Student: The target is a DRBM domain-containing protein from Rhizoctonia solani, possibly just one domain: MSRQPDPVMTLNNILQRQGRTNALLWKETSAGPAHDPTWTVTAFIDRVEYGYGICTRKMDARQEAARKALEALMLVEMTDRL

The starting design is a 79-residue minibinder: MPSKAERKATRELISAHLDWRLRVFRRGRKKGVIISPSLARAKKDKIFNKLRGLLTPEEAEEVYESMDRKVDEFIREAQ

Structure prediction before any mutation:
């Protein structure tokens, strides 16, 4: 189907537009045997956890973390504007 | 110092704002949005810190403890 925007890029672009360029930070940890790891990646905005992803590949976990963080950010942004 | 009536209104505003925020969070949770404990606590602190200066220290402490209990309940609902 159609290409989805890169969620990490989308998150960075939103934060840049808000003047918060350096707010996004990542924590990346792995578990399990080195040949078959499980990665957990967590997205923090201004030191607050917004989302995480768990995948066998680090980059996939990071993209999932960004998707979850975007969902939470949109919920927060909607209510802050009301 | 704001008047007694003004401080009462301030405490009611803080409480109402938090109740509304948690209602929005609960609706989001029903749609599958994950609200981390740290996010819920950060929003509690933002609401409190905006208006805490209009309260006596004792009033501010009592309001914050009430807010903290409500947010803890919200966090526990997901566990």
């Amino acid at each position: 189907m159609s290409r989805q925007p890169d969620p990490v890029m989308t998150l960075n672009n939103i934060l840049q537009r808000q003047g918060r360029t350096n707010a996004l930070l990542w924590k990346e940890t792995s578990a399990g045997p080195a040949h078959d790891p499980t990665w957990t990646v967590t997205a923090f905005i201004d030191r607050v956890e917004y989302g995480y992803g768990i995948c066998t590949r680090k980059m996939d976990a990071r993209q999932e973390a960004a998707r979850k963080a975007l969902e939470a950010l949109m919920l927060v942004e909607m209510t802050d504007r009301l | 110092m704001p008047s007694k009536a003004e401080r009462k209104a301030t405490r009611e505003l803080i409480s109402a704002h938090l109740d509304w925020r948690l209602r929005v969070f609960r609706r989001g949770r029903k749609k599958g949005v994950i609200i981390s404990p740290s996010l819920a606590r950060a929003k509690k602190d933002k609401i409190f810190n905006k208006l805490r200066g209009l309260l006596t220290p004792e009033e501010a402490e009592e309001v914050y403890e009430s807010m903290d209990r409500k947010v803890d309940e919200f966090i526990r609902e997901a566990q």

How does it sit?

Tutor: Its first helix and the following loop lie along the target's helix from Glu71 to Asp80. Its second helix spans that helix and the target's strand at Val48 to Tyr50. All structures and outcomes here are computed predictions, untested by experiment.

Student: The first round is Leu39Arg/Lys43Met, in the second helix. Leu39 touches the target's Val48, Tyr50 and Val76, while Lys43 touches Val76 and forms a salt bridge with Asp80.

Tutor: It scores far below the start, with no reliable placement. Burying a charge among hydrophobic residues and removing a salt bridge could both hurt.

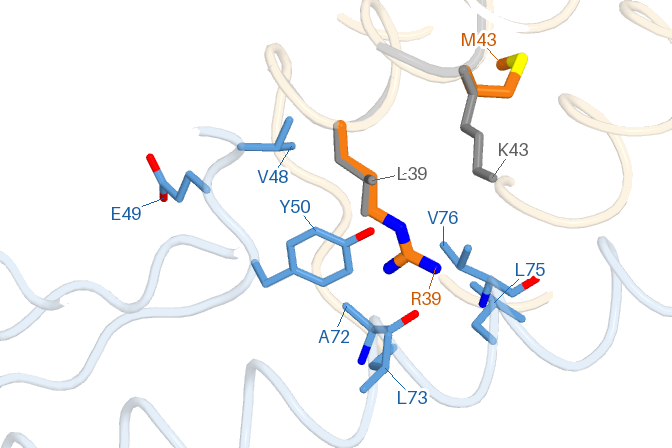
Leu39Arg/Lys43Met overlaid on the earlier pose near target Val48, Tyr50 and Val76, with old side chains gray, new ones orange and target residues blue. Here and below, any dashes link polar atoms that lie close in one sampled model; the discussion ignores those that don't recur across predictions.

Student: What about Arg21Asn/Gly32Tyr? First-helix Arg21 hydrogen-bonds to the target's Thr79 and pairs with Asp80; loop Gly32 grazes its Glu71.

Tutor: The pair is predicted to be very harmful, leaving no clear binding arrangement. Asparagine may be a poor partner for Thr79, or the loop may need glycine's flexibility.

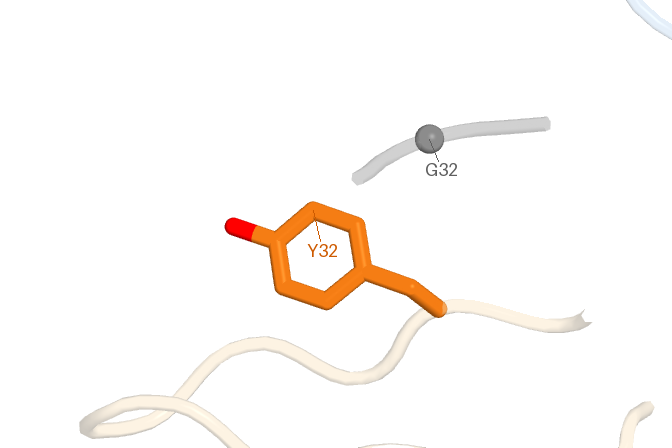
Gly32Tyr overlaid on the earlier pose, with no target residue close enough to draw.

Student: And Ile35Trp/Lys43Ile? Loop Ile35 rests on the target's Leu75, and Lys43 bridges to its Asp80.

Tutor: That is computed to be strongly unfavorable, and the binder's position becomes uncertain. Tryptophan may be too bulky, and isoleucine cannot form the bridge.

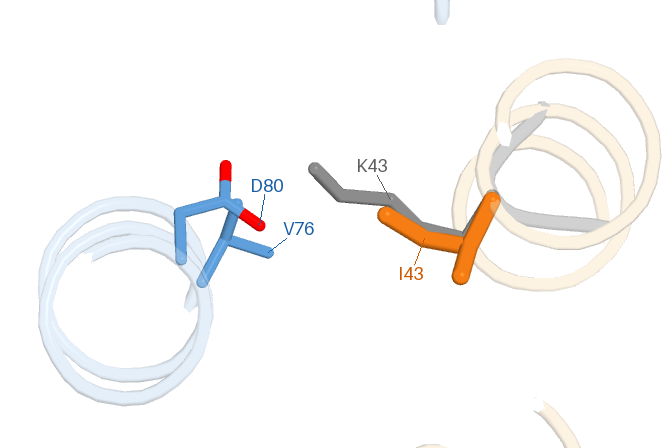
Lys43Ile overlaid on the earlier pose beside target Val76 and Asp80.

Student: Ser36Tyr/Lys43Phe replaces that lysine along with loop Ser36, which hydrogen-bonds to the backbone of the target's Glu49.

Tutor: It scores far below the start, without a dependable pose. Losing either polar contact could be responsible.

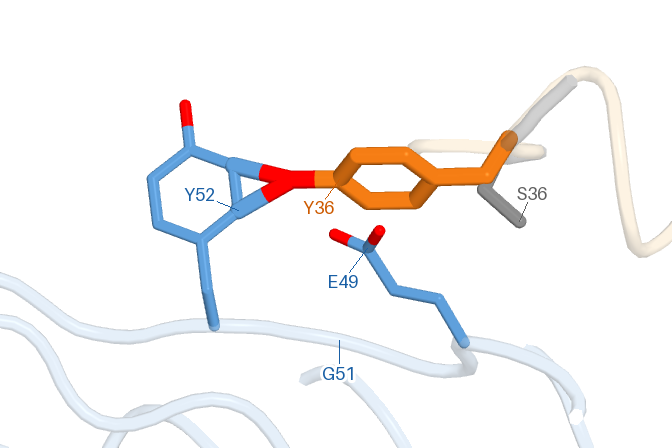
Ser36Tyr beside target Glu49, Gly51 and Tyr52.

Student: How about Arg21Tyr/Ile35Leu, changing the partners of the target's Thr79, Asp80 and Leu75?

Tutor: This is predicted to be very harmful, and no convincing complex emerges. Even leucine's different branching might matter, but its effect cannot be separated from tyrosine's.

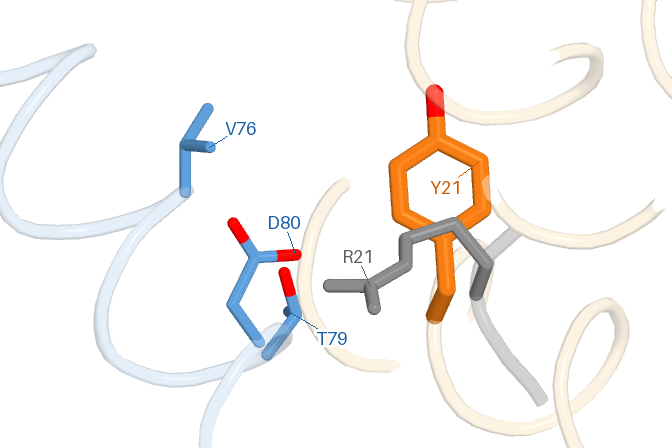
Arg21Tyr beside target Val76, Thr79 and Asp80.

Student: Ile34Val/Ile35Ser stays within the loop, where Ile34 skims the target's Tyr50 and Ala72 and Ile35 meets its Leu75.

Tutor: The variant scores far below the start and has no reliable placement. Small, polar serine probably covers Leu75 poorly, though valine may contribute.

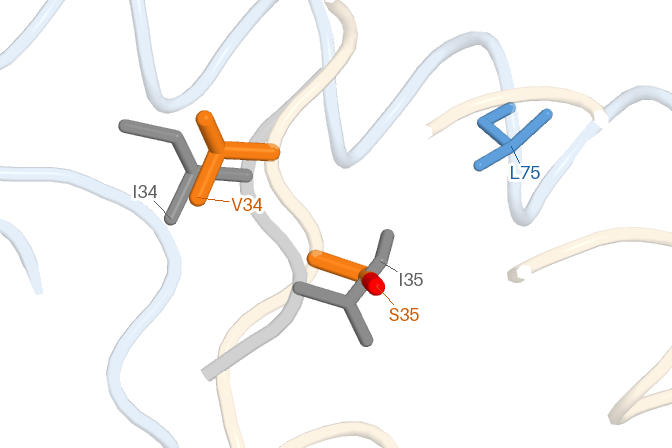
Ile34Val/Ile35Ser overlaid on the earlier pose near target Leu75.

Student: Next is Arg21Leu/Ser36Tyr. The old residues make polar contacts with the target's Thr79, Asp80 and Glu49.

Tutor: It scores below the start. Leu21 still touches Thr79 but loses the hydrogen bond and salt bridge. Tyr36 hydrogen-bonds to Glu49 and lies against the target's Tyr50 and Tyr52, while binder Ser38 loses its bond to Glu49's backbone. These losses may outweigh new contacts from binder His17 and Val24.

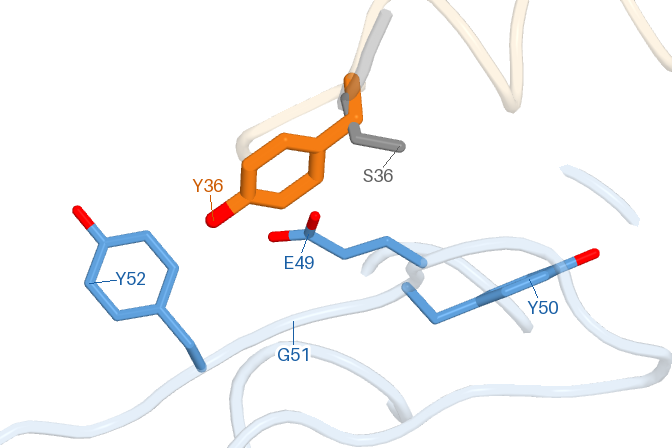
Ser36Tyr beside target Glu49, Tyr50 and Tyr52.

Student: What of Trp20Tyr/Val33Ile? First-helix Trp20 touches the target's Thr79 and Leu82, and loop Val33 its Glu71 and Ala72.

Tutor: The pair is predicted to be helpful and becomes the running best. Tyr20 keeps Thr79, Ile33 touches Glu71 and Leu75, and binder Ile35 gains Ala72. The loop may fit the target's helix more snugly, although neither substitution is isolated.

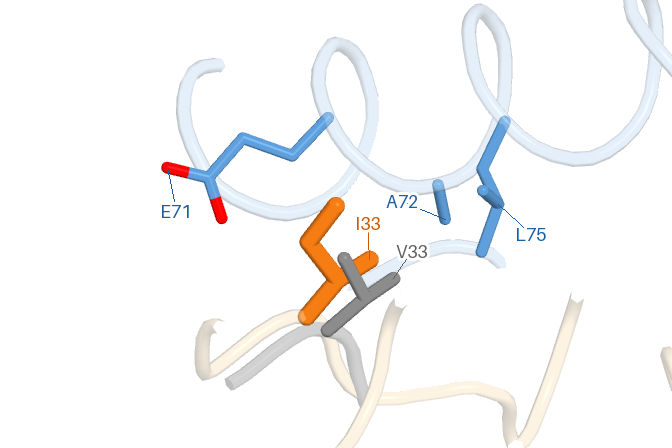
Val33Ile beside target Glu71, Ala72 and Leu75.

Student: On that design, Leu39Lys/Lys43Tyr changes the leucine against the target's Val48, Tyr50 and Val76, and the lysine paired with Asp80.

Tutor: It is computed to be strongly unfavorable, with no trustworthy pose. As in the first round, charge in a hydrophobic patch and a missing salt bridge are plausible causes.

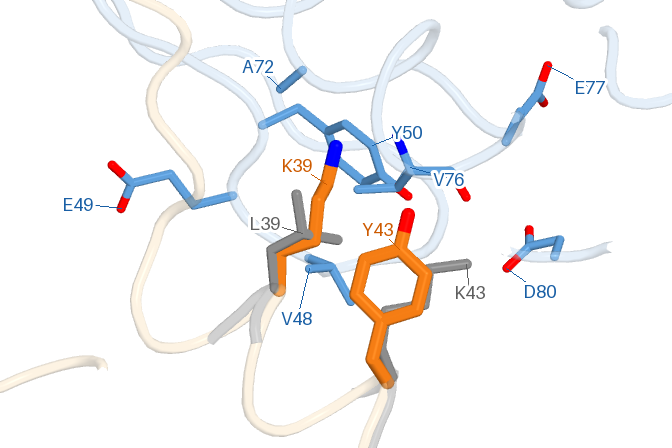
Leu39Lys/Lys43Tyr overlaid on the earlier pose near target Val48, Tyr50, Val76 and Asp80.

Student: And Lys46Gly/Val63Ala? Second-helix Lys46 also bridges to the target's Asp80; third-helix Val63 has no lasting target contact.

Tutor: This scores above the running best and is carried forward. Neither new residue steadily touches the target, though binder Arg21 now also lies against Asp80. The Lys46 bridge appears dispensable, but the contacts don't really explain the gain.

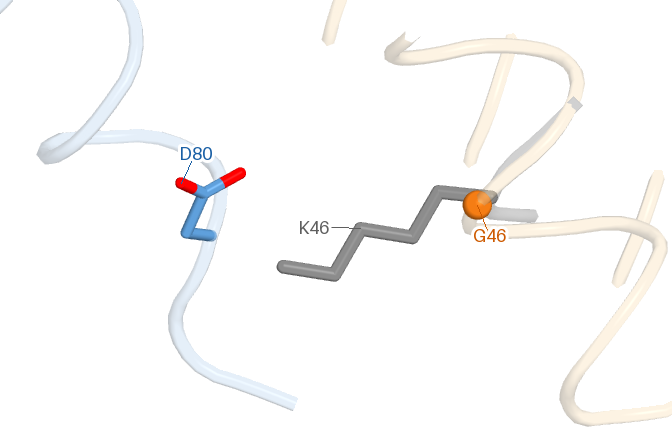
Lys46Gly near target Asp80.

Student: Then comes Arg21Val/Leu39Ile. Arg21 engages the target's Thr79 and Asp80, and Leu39 its Val48, Tyr50 and Val76.

Tutor: The combination is computed to be favorable, so both are kept. Val21 touches Thr79, and Ile39 retains all of leucine's partners. Binder Phe25 gains contact with Thr79 and Lys43 hydrogen-bonds to it, while Lys43 leaves Val76 and binder Ala42 leaves Val48. Rearrangement around Thr79 may compensate for arginine's lost bonds, but either substitution could drive the gain.

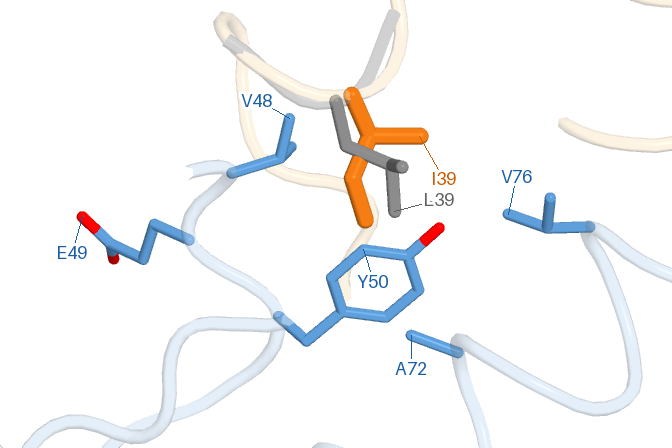
Leu39Ile beside target Val48, Tyr50 and Val76.

Student: What does Tyr20Val/Ile34Leu do? Tyr20 now rests on the target's Leu82, and Ile34 only brushes its Tyr50 and Ala72.

Tutor: It scores about level, so the running best stays. Both new residues keep the same contacts, suggesting these positions tolerate other hydrophobic shapes.

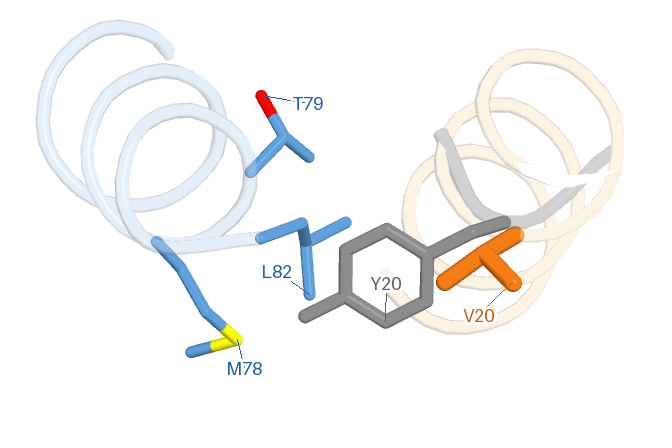
Tyr20Val beside target Met78, Thr79 and Leu82.

Student: And Val21Gln/Ser36Asp? Val21 touches the target's Thr79, while Ser36 bonds to its Glu49 backbone.

Tutor: That is predicted to be very harmful, and the placement becomes unclear. Aspartate may be repelled by Glu49 and lacks serine's donor hydroxyl; glutamine could also fit poorly.

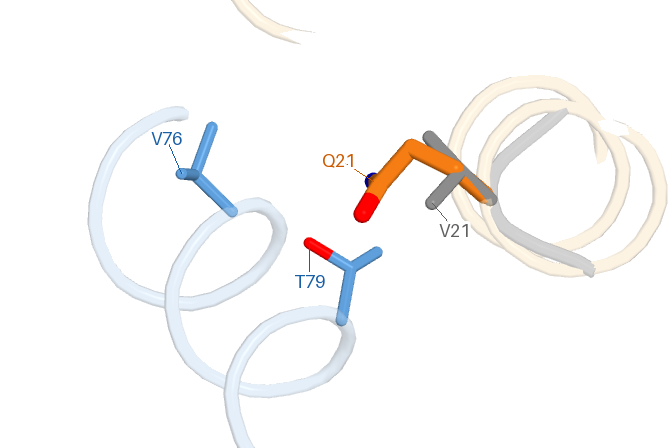
Val21Gln overlaid on the earlier pose near target Val76 and Thr79.

Student: Lys4Ser/Ala16Gly changes first-helix residues that make no consistent target contact.

Tutor: They are predicted to be harmless but offer no gain and aren't kept. The new residues also stay off the target, which probably explains it.

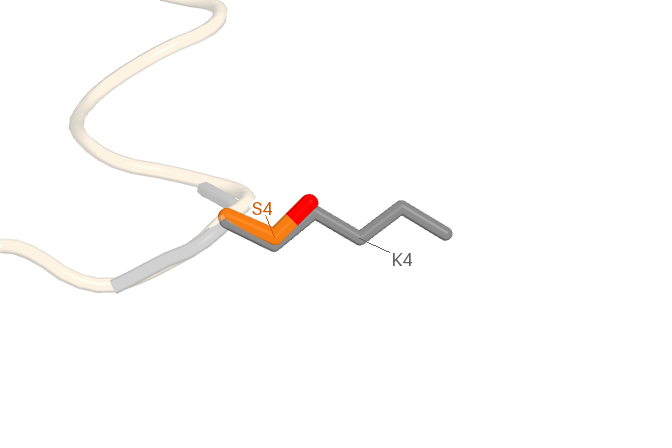
Lys4Ser, with no target residue close enough to draw.

Student: How about Val24Ile/Ile33Val? First-helix Val24 meets the target's Leu75, Met78 and Thr79, and Ile33 its Glu71 and Leu75.

Tutor: The result is computed to be about neutral, leaving the running best unchanged. Ile24 keeps Met78 and Thr79 but loses Leu75, and Val33 keeps both partners. Modest hydrophobic exchanges seem acceptable here.

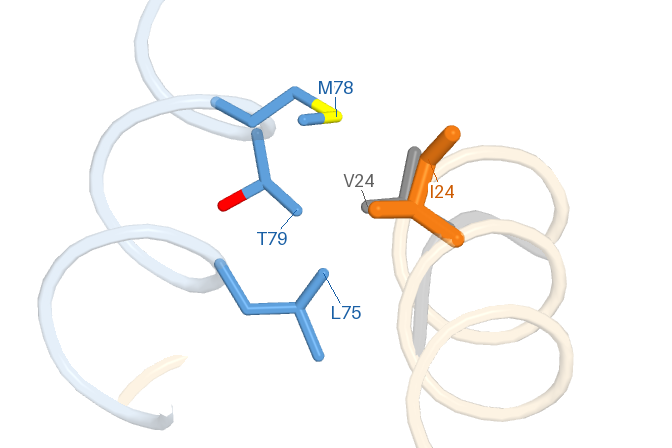
Val24Ile beside target Leu75, Met78 and Thr79.

Student: Val24Asn/Ile35Met changes that same valine, plus the isoleucine on the target's Ala72 and Leu75.

Tutor: It scores far below the running best. Met35 keeps both partners, while Asn24 touches only the target's Met78 and Thr79. Binder Val21 loses Thr79, and Lys43 loses its hydrogen bond there. A polar amide may unsettle this hydrophobic cluster, though methionine could share the blame.

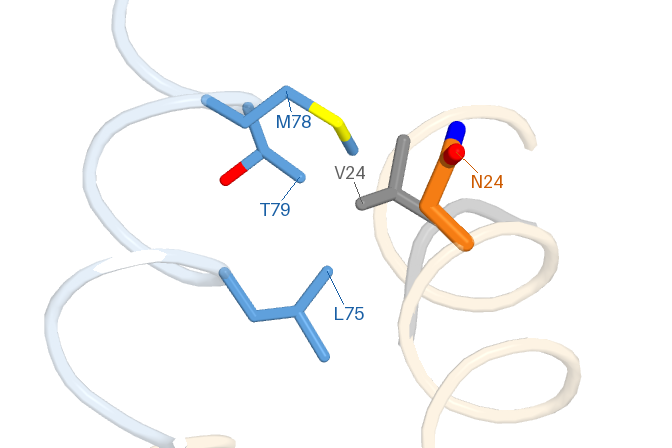
Val24Asn beside target Leu75, Met78 and Thr79.

Student: And Tyr20Val/Ser38His? Tyr20 touches the target's Leu82, and second-helix Ser38 hydrogen-bonds to its Glu49 backbone.

Tutor: This is computed to be strongly unfavorable. Val20 keeps Leu82, but His38 touches Glu49 without the bond, and the target's Val48 trades binder Ile39 for Ala42. Since Tyr20Val was tolerated alongside Ile34Leu, histidine is the likelier cause.

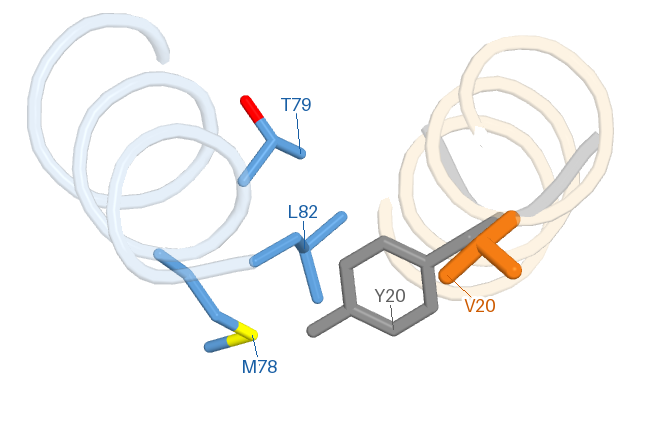
Tyr20Val near target Met78, Thr79 and Leu82.

Student: Which design is best overall?

Tutor: The one carrying Trp20Tyr/Arg21Val/Val33Ile/Leu39Ile/Lys46Gly/Val63Ala, which scores far above the start and has a confidently predicted interface: MPSKAERKATRELISAHLDYVLRVFRRGRKKGIIISPSIARAKKDGIFNKLRGLLTPEEAEEAYESMDRKVDEFIREAQ

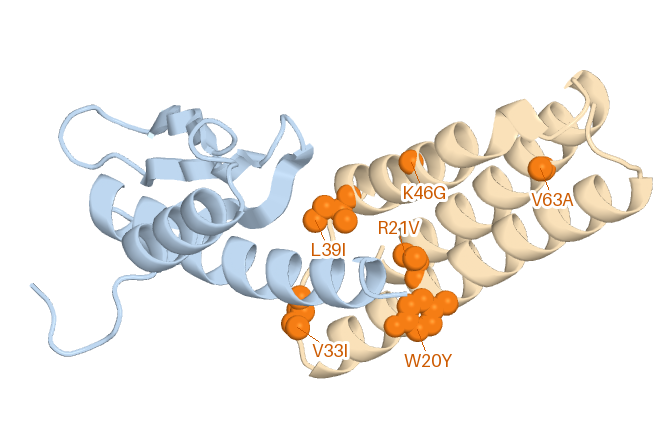
The final complex, with the target pale blue, the binder pale orange and side chains that differ from the start as orange spheres.

Student: So what does this target want from a binder?

Tutor: The predictions favor hydrophobic cover for the target's helix around Leu75, Val76 and Thr79, supplied by binder Val21, Val24, Phe25, Ile33 and Ile35, with Ile39 reaching the target's Val48 and Tyr50. They favor small hydroxyl side chains at binder positions 36 and 38 for the target's Glu49 backbone, and Lys43 for its Thr79 and Asp80.

Substitutions came in pairs, so individual blame remains an inference. Still, the predictions argue against charge at binder position 39, polar residues at 24 or 35, great bulk at 35, and replacing Ser36, Ser38 or Lys43.